Target, a biopterin-dependent aromatic amino acid hydroxylase family profile domain-containing protein from Nitrobacteraceae (possibly a single domain of it): MADNPFAEFSLERAIGLRWTLRDIQADRLELSPVSDEDLRVLVELGLIELHDDGPELTPSGAAVLSG

Starting antibody Fv: VH: QVQLPESGPRLVKPSETLSLTCSVSGESMVEGVHTWTWIRQHPGKGLEWIGNINIIGITNYSPSLKTRLTISIDTSKNQFYLRLNSATAADTAVYYCARLDLLVERKWRVHRYIDVWGQGTTVTVSS VL: DIVMTQSPLSLPVTPGEPASISCRSSQSLLSSRGNSSLDWYLQKPGQSPQLLIYLISKLFSGVPDRFSGSGSGTYFTLKISRVEAEDVGVYYCMQATRNSITFGQGTKVEIK

Co-folded model of the target and the binder:
Amino acid sequence: MADNPFAEFSLERAIGLRWTLRDIQADRLELSPVSDEDLRVLVELGLIELHDDGPELTPSGAAVLSG
Amino acid sequence: QVQLPESGPRLVKPSETLSLTCSVSGESMVEGVHTWTWIRQHPGKGLEWIGNINIIGITNYSPSLKTRLTISIDTSKNQFYLRLNSATAADTAVYYCARLDLLVERKWRVHRYIDVWGQGTTVTVSS
Amino acid sequence: DIVMTQSPLSLPVTPGEPASISCRSSQSLLSSRGNSSLDWYLQKPGQSPQLLIYLISKLFSGVPDRFSGSGSGTYFTLKISRVEAEDVGVYYCMQATRNSITFGQGTKVEIK
Repeated sequence: MADNPFAEFSLERAIGLRWTLRDIQADRLELSPVSDEDLRVLVELGLIELHDDGPELTPSGAAVLSG
Repeated sequence: QVQLPESGPRLVKPSETLSLTCSVSGESMVEGVHTWTWIRQHPGKGLEWIGNINIIGITNYSPSLKTRLTISIDTSKNQFYLRLNSATAADTAVYYCARLDLLVERKWRVHRYIDVWGQGTTVTVSS
Repeated sequence: DIVMTQSPLSLPVTPGEPASISCRSSQSLLSSRGNSSLDWYLQKPGQSPQLLIYLISKLFSGVPDRFSGSGSGTYFTLKISRVEAEDVGVYYCMQATRNSITFGQGTKVEIK
């Protein structure tokens, strides 16, 4: 958590990716559409994994959201 | 167009470290957000995966090379690197850098494939 | 690691005839818990490999429709409906599951 995984993204992009992580944590993607590109980026950063029954936060992804 | 030129010494003495650079052009690593990959091909032989790295430094290494292998990345230079310690003649090969793309499909499927290859650089390990 | 085994390793062909290459994995590449990747690459003489088919059956941009891919589980096939002289080279299957990548040994296609 010392390094922000979104540090080199624009503010708008970083905000969008954090909201996608929150929507995944809350299991609400049916209500909050998310782009395939956002999912791709979150997988590439190791913050989520995609399973047959949906996306799931990795420990690193959960740490991004913990406050 | 994305291009992946490889560079580094073409002749390496046994026991020394084999070091290569891949310079990514045509896209920013932080904007594209891909996994970056090293692959080699021994003379007259097939393709062998070496390892890969993502932009936050997470690596995956071939088990056969893991003990000698370091892959690193510098996003500010748009480059990633290969270091293979204790080189032997068995490390003589053409070395490719490559971009590993990730396709996300409906119903949460992912598929990884290599969509861009470098031209390759030959490294000879010889006394 | 998942071992990818191609057959045949050498495939002499006559232009205009069909060709078929198989690829077999030591473990299933379809998984409800992970990612499954099976792709085909062609390395023409003196060139870097290039993507032909990804996700088992999808043609990459610019690949002629005489190429096709199929398969599931542990057995996959690349077919060329009518071989052309430009199709010579070494064909590789590849999987990229479980945070590792393995290639088949390659199938050398050459004109008789």

The site centered on the target helix running from Asp36 to Leu45. In the starting design, CDR-H1 and CDR-H2 covered the target's Phe9, Val41 and Leu45, while CDR-H3 lay across Leu39, Val43 and Leu50 and reached Pro55. Between these hydrophobic patches, the target's Arg40 and Glu44 made polar contacts with the heavy chain.

Antibody residues are labeled VH or VL and numbered sequentially along each chain, and residues without a chain label belong to the target. All structures were modeled, and the effects on binding were predicted from those models rather than measured. Each mutant was built on the baseline, the best design up to that point, and compared with it.

## Mutant 1

VH Tyr113, in CDR-H3, had no stable contact with the target and was changed to Phe. The mutation was predicted to be tolerated, and the baseline stayed. Phe made no stable contact either, so the lost hydroxyl probably had no role at the interface.

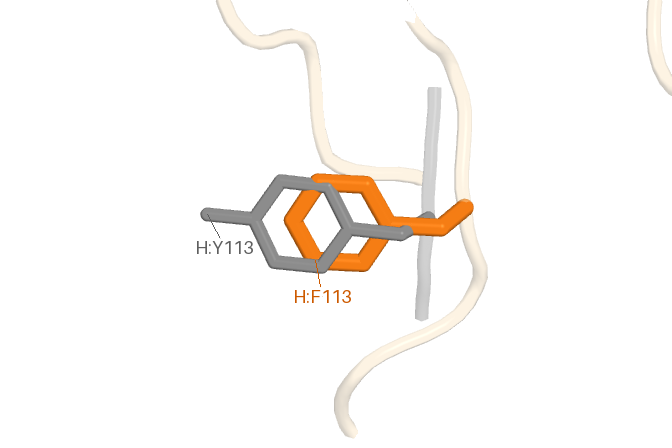
VH Tyr113 to Phe, with no target residue near enough to draw; close-ups show the old side chain in gray, the new one in orange and target residues in blue. These views use one predicted model apiece and draw its polar contacts as dashes; the description keeps to bonds found in a majority of the models.

## Mutant 2

VH Leu100 to Trp in CDR-H3 was paired with VL Ser32 to Arg in CDR-L1. The old residues only grazed Glu44 and Asp52, respectively. Together the mutations were computed to be neutral and were not kept. The Trp still only grazed Glu44, and the Arg brushed His51, so neither larger side chain appeared to find a substantial partner.

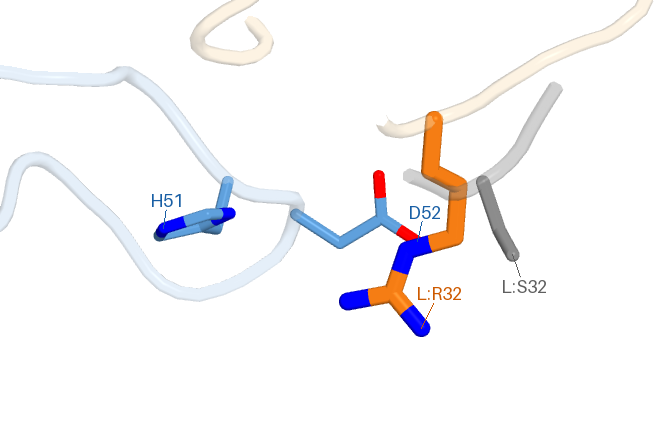
VL Ser32 to Arg near target His51 and Asp52, with the old binder overlaid on the new pose.

## Mutant 3

Two CDR-H3 mutations were combined, VH Arg106 to Pro and VH Trp108 to Tyr. The Arg had no stable contact, while the Trp rested on Leu39, Gly54 and Pro55. Predicted binding was essentially unchanged, as was the baseline. The Pro made no stable contact. The Tyr retained the Trp's partners and added Leu50, suggesting that a smaller aromatic ring could cover this surface.

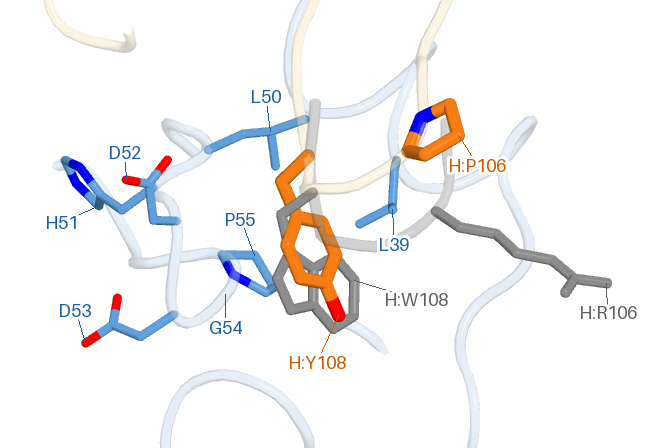
VH Trp108 to Tyr and VH Arg106 to Pro, with target Leu39 and Leu50 through Pro55.

## Mutant 4

VH Val33, in CDR-H1, was changed to Gly. Its side chain had nestled against Phe9, Val41 and Leu45, and its backbone had hydrogen-bonded to Arg40. This mutation was predicted to be severely damaging and was discarded. The mutant could not be placed on the target with confidence, leaving its contacts unknown. Gly probably left the hydrophobic patch unfilled, and its flexibility may also have loosened the backbone facing Arg40.

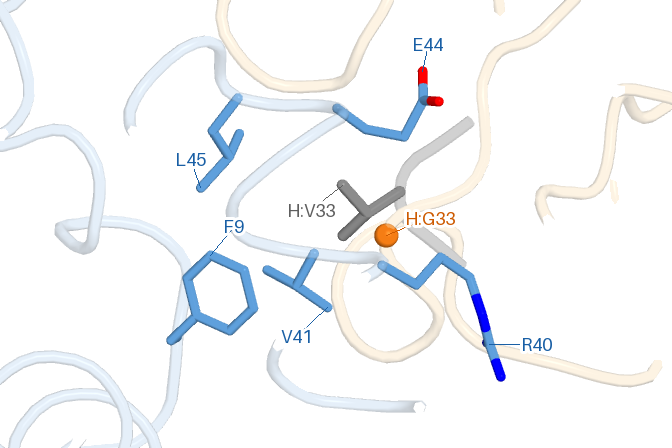
VH Val33 to Gly, with target Phe9, Arg40, Val41, Glu44 and Leu45.

## Mutant 5

VH Trp108 to Ser removed the ring that lay against Leu39, Gly54 and Pro55. The computed effect was neutral, so the baseline stood. Ser only skimmed Leu50, His51, Asp52 and Gly54. However, VH Lys107 now leaned on Leu39 and hydrogen-bonded through its backbone to Asp36, and VL Arg98 formed a salt bridge with Glu49. These contacts may have compensated for the missing ring.

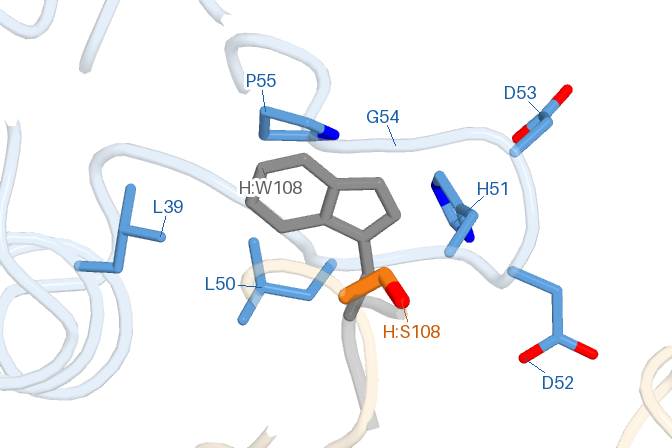
VH Trp108 to Ser, with target Leu39 and Leu50 through Pro55.

## Mutant 6

This mutant carried VH Val33 to Tyr and VH Val110 to Ala. The first Val had contacted Phe9, Val41, Leu45 and Arg40, and the second, in CDR-H3, had sat against Leu50. The pair was predicted to weaken binding and was dropped. Tyr preserved the packing and the backbone hydrogen bond, whereas Ala scarcely reached Leu50. Reduced cover of Leu50 was a plausible cause, but a poorer fit of the bulky Tyr could not be excluded.

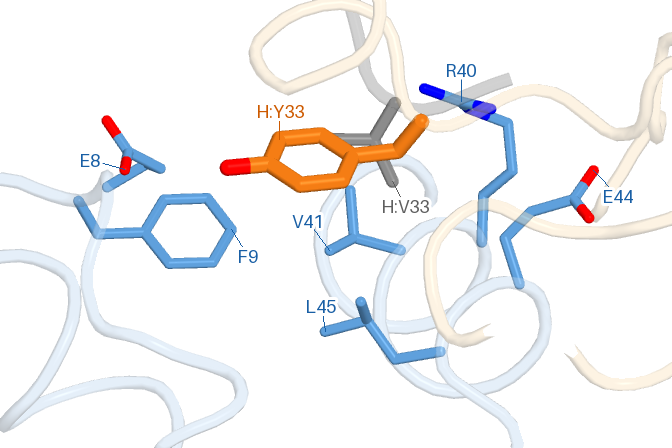
VH Val33 to Tyr, with target Glu8, Phe9, Arg40, Val41, Glu44 and Leu45.

## Mutant 7

VH Val110 to Leu enlarged the side chain touching Leu50, and VL Asn35 to Leu altered a CDR-L1 residue with no stable contact. Both together were predicted to be tolerated, without displacing the baseline. VH Leu110 reached Val43 as well as Leu50, but VH Val104 lost its own contact with Leu50, and VL Leu35 engaged nothing consistently. The extra bulk seemed to redistribute the packing rather than add to it.

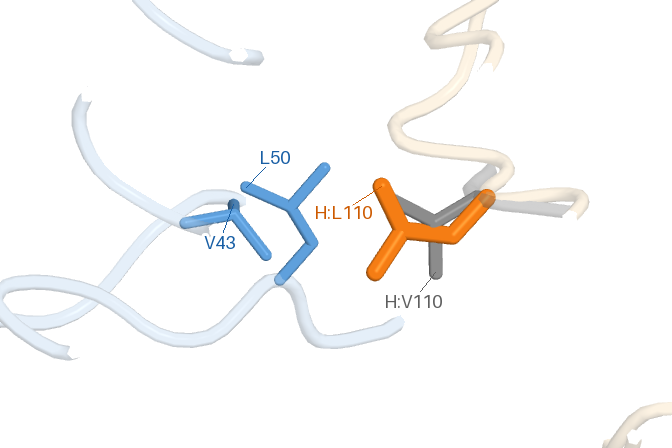
VH Val110 to Leu beside target Val43 and Leu50.

## Mutant 8

VL Arg33, a CDR-L1 residue without a stable target partner, was changed to Lys. No appreciable change in binding was predicted, and the Arg stayed. The Lys lay against Asp52 and hydrogen-bonded to it through its backbone. A contact at this edge of the site was apparently worth little, perhaps because it competed with water.

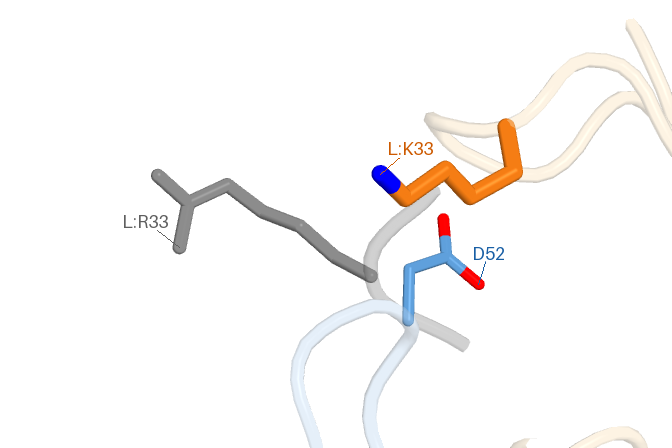
VL Arg33 to Lys near target Asp52, with the old binder overlaid on the new pose.

## Mutant 9

VH Arg112 to Leu replaced the CDR-H3 residue that formed a salt bridge with Glu44. The mutation was computed to be neutral and was not adopted. Leu had no stable contact, while VL Arg98 gained a hydrogen bond to the backbone of Glu44. Either that bond offset the loss or the salt bridge had contributed little, possibly because Glu44 had other polar partners.

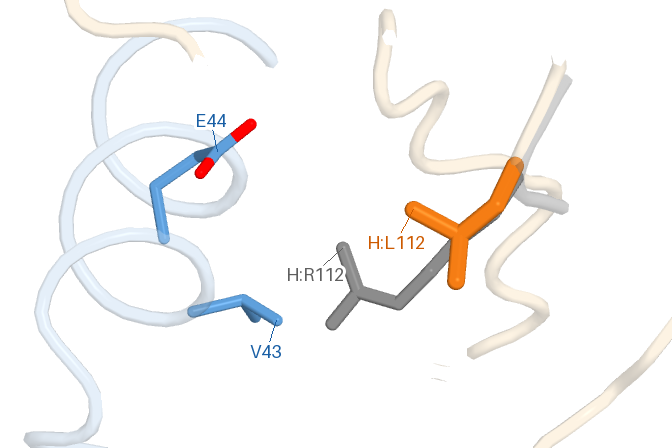
VH Arg112 to Leu, with target Val43 and Glu44.

## Mutant 10

VL Arg33 to Asn in CDR-L1 was combined with VL Arg98 to Pro in CDR-L3. Neither Arg had a stable target contact in the baseline. The combination was computed to be favorable and became the new baseline.

The backbone of VL Asn33 hydrogen-bonded to Asp52, and the Pro made no stable contact. Lys had made the same kind of bond in mutant 8 with no predicted gain, so the contacts did not explain the result. Pro may have stiffened its loop, or removing two unpaired charges may have helped, but neither mutation was tested alone.

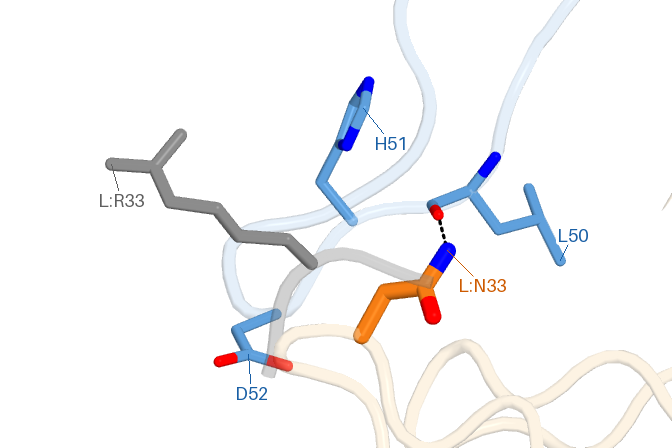
VL Arg33 to Asn, with target Leu50, His51 and Asp52.

## Mutant 11

VH Arg106 to Pro was tried on its own. In the new baseline, this Arg formed a salt bridge with Asp36 and a hydrogen bond to the backbone of Val34. The mutation was predicted to be tolerated, though it brought no gain and was not retained. Pro lost both contacts, which suggested that these peripheral interactions added little.

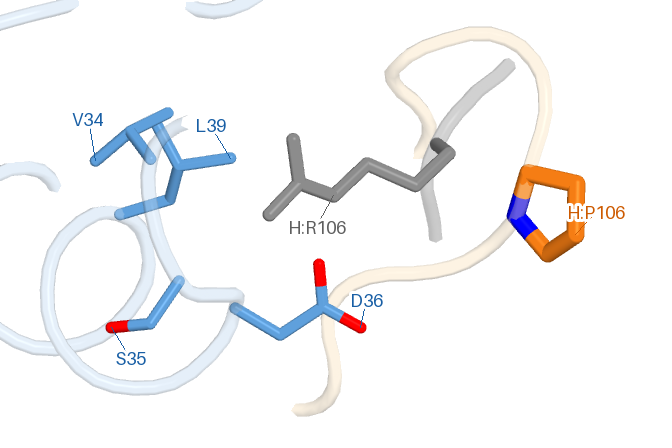
VH Arg106 to Pro, with target Val34, Ser35, Asp36 and Leu39.

## Mutant 12

VH Gly32 to Ser added a small side chain to a CDR-H1 residue whose backbone hydrogen-bonded to Arg40. It was predicted to strengthen binding and was carried into the baseline. Ser kept that bond and made no new contact. Because Ser allows fewer backbone conformations than Gly, it may have steadied the loop next to VH Val33.

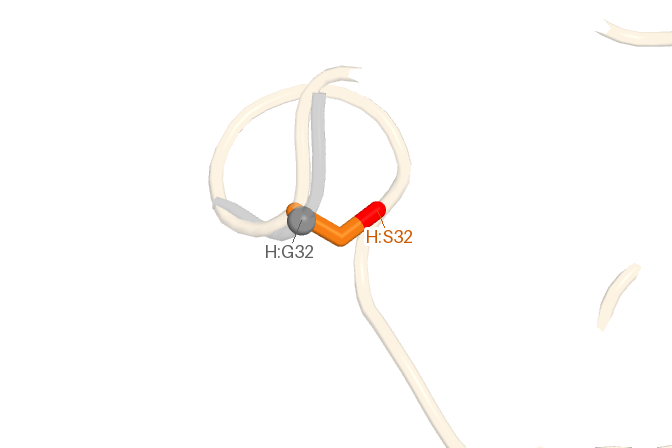
VH Gly32 to Ser, with no target residue near enough to draw.

## Mutant 13

VH Ser32 to Tyr was paired with VH Arg106 to Lys. The Ser had bonded through its backbone to Arg40, and the Arg had engaged Val34 and Asp36. This pair was computed to be unfavorable, and the baseline was kept. Neither new residue held a stable contact, and VH Val30 came away from Phe9. Since losing the same Arg contacts was tolerated in mutant 11, disruption of CDR-H1 by the large Tyr was the likelier cause, though it was not isolated.

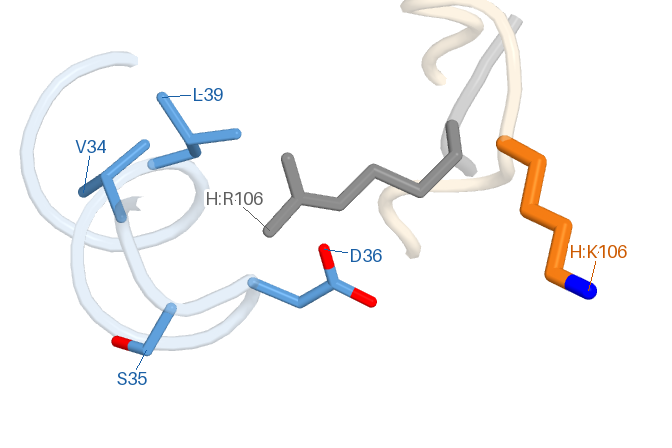
VH Arg106 to Lys, with target Val34, Ser35, Asp36 and Leu39.

## Mutant 14

VL Gly34, in CDR-L1 and without a stable contact, was changed to Asp. Predicted binding stayed about the same, and the mutation was left out. The Asp found no partner, and the bond from VL Asn33 to Asp52 disappeared, again suggesting that this bond mattered little.

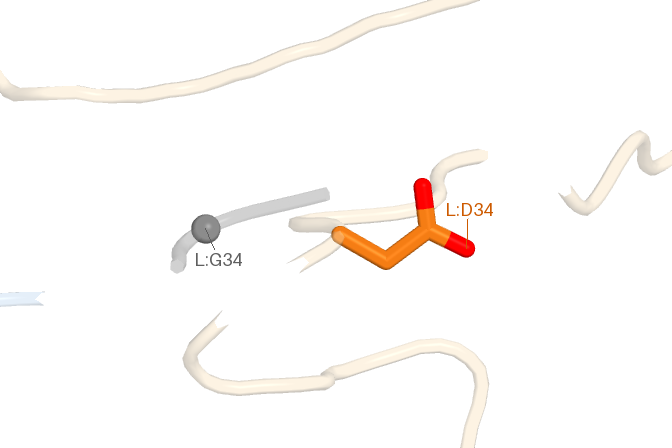
VL Gly34 to Asp, with the old binder overlaid on the new pose and no target residue near enough to draw.

## Mutant 15

VH Asn60 to Tyr changed a CDR-H2 residue that had no stable target contact. The mutation was computed to be neutral, leaving the baseline in place. The ring probably lay outside the interface, as it gained no stable contact. The bond between VL Asn33 and Asp52 was lost here too, at no evident cost.

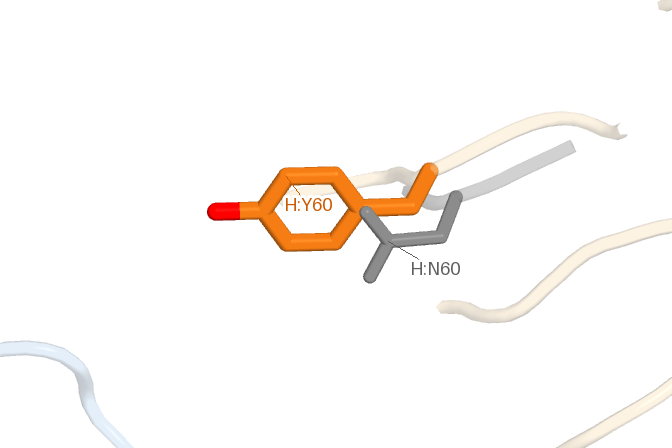
VH Asn60 to Tyr, with no target residue near enough to draw.

## Final design

The best design was mutant 12: VH: QVQLPESGPRLVKPSETLSLTCSVSGESMVESVHTWTWIRQHPGKGLEWIGNINIIGITNYSPSLKTRLTISIDTSKNQFYLRLNSATAADTAVYYCARLDLLVERKWRVHRYIDVWGQGTTVTVSS VL: DIVMTQSPLSLPVTPGEPASISCRSSQSLLSSNGNSSLDWYLQKPGQSPQLLIYLISKLFSGVPDRFSGSGSGTYFTLKISRVEAEDVGVYYCMQATPNSITFGQGTKVEIK

It carried VH Gly32 to Ser, VL Arg33 to Asn and VL Arg98 to Pro. It was predicted to bind far better than the starting Fv, and its interface was modeled with confidence. In that model, the backbones of VH Val30 and VH Glu31 also hydrogen-bonded to Arg13, and framework residue VH Thr75 bonded to Glu8.

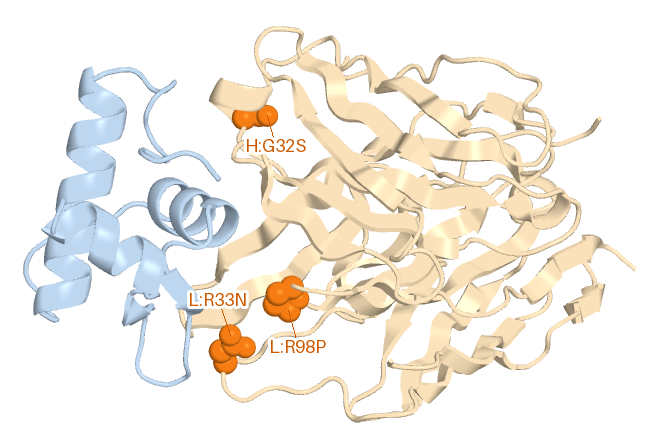
The final complex, with the target in pale blue, the binder in pale orange and side chains that differ from the start as orange spheres.

## What the target wanted

The predictions favored a heavy chain that covered both hydrophobic patches. VH Val33 on Phe9 and Val41 was the clearest anchor, with VH Ile55 and VH Ile56 alongside on Leu45. Aliphatic side chains at VH 102, 104 and 110 covered Leu39, Val43 and Leu50. Arg40 was met by the backbone of VH 32 and 33, with Ser preferred to Gly at VH 32, and Glu44 by the polar VH Thr35 and VH Asn54. Of these positions, only VH 32, 33 and 110 were varied.

In the light chain, the predictions favored VL Asn33 and VL Pro98 as a pair. The ring at VH 108 and the salt bridges from VH 106 and 112 appeared replaceable, and extra bulk or charge at the margins brought no computed gain. The main thing to avoid was Gly at VH 33. Tyr at VH 32 or 33 and Ala at VH 110 were also suspect, although each was seen only in an unfavorable double mutant.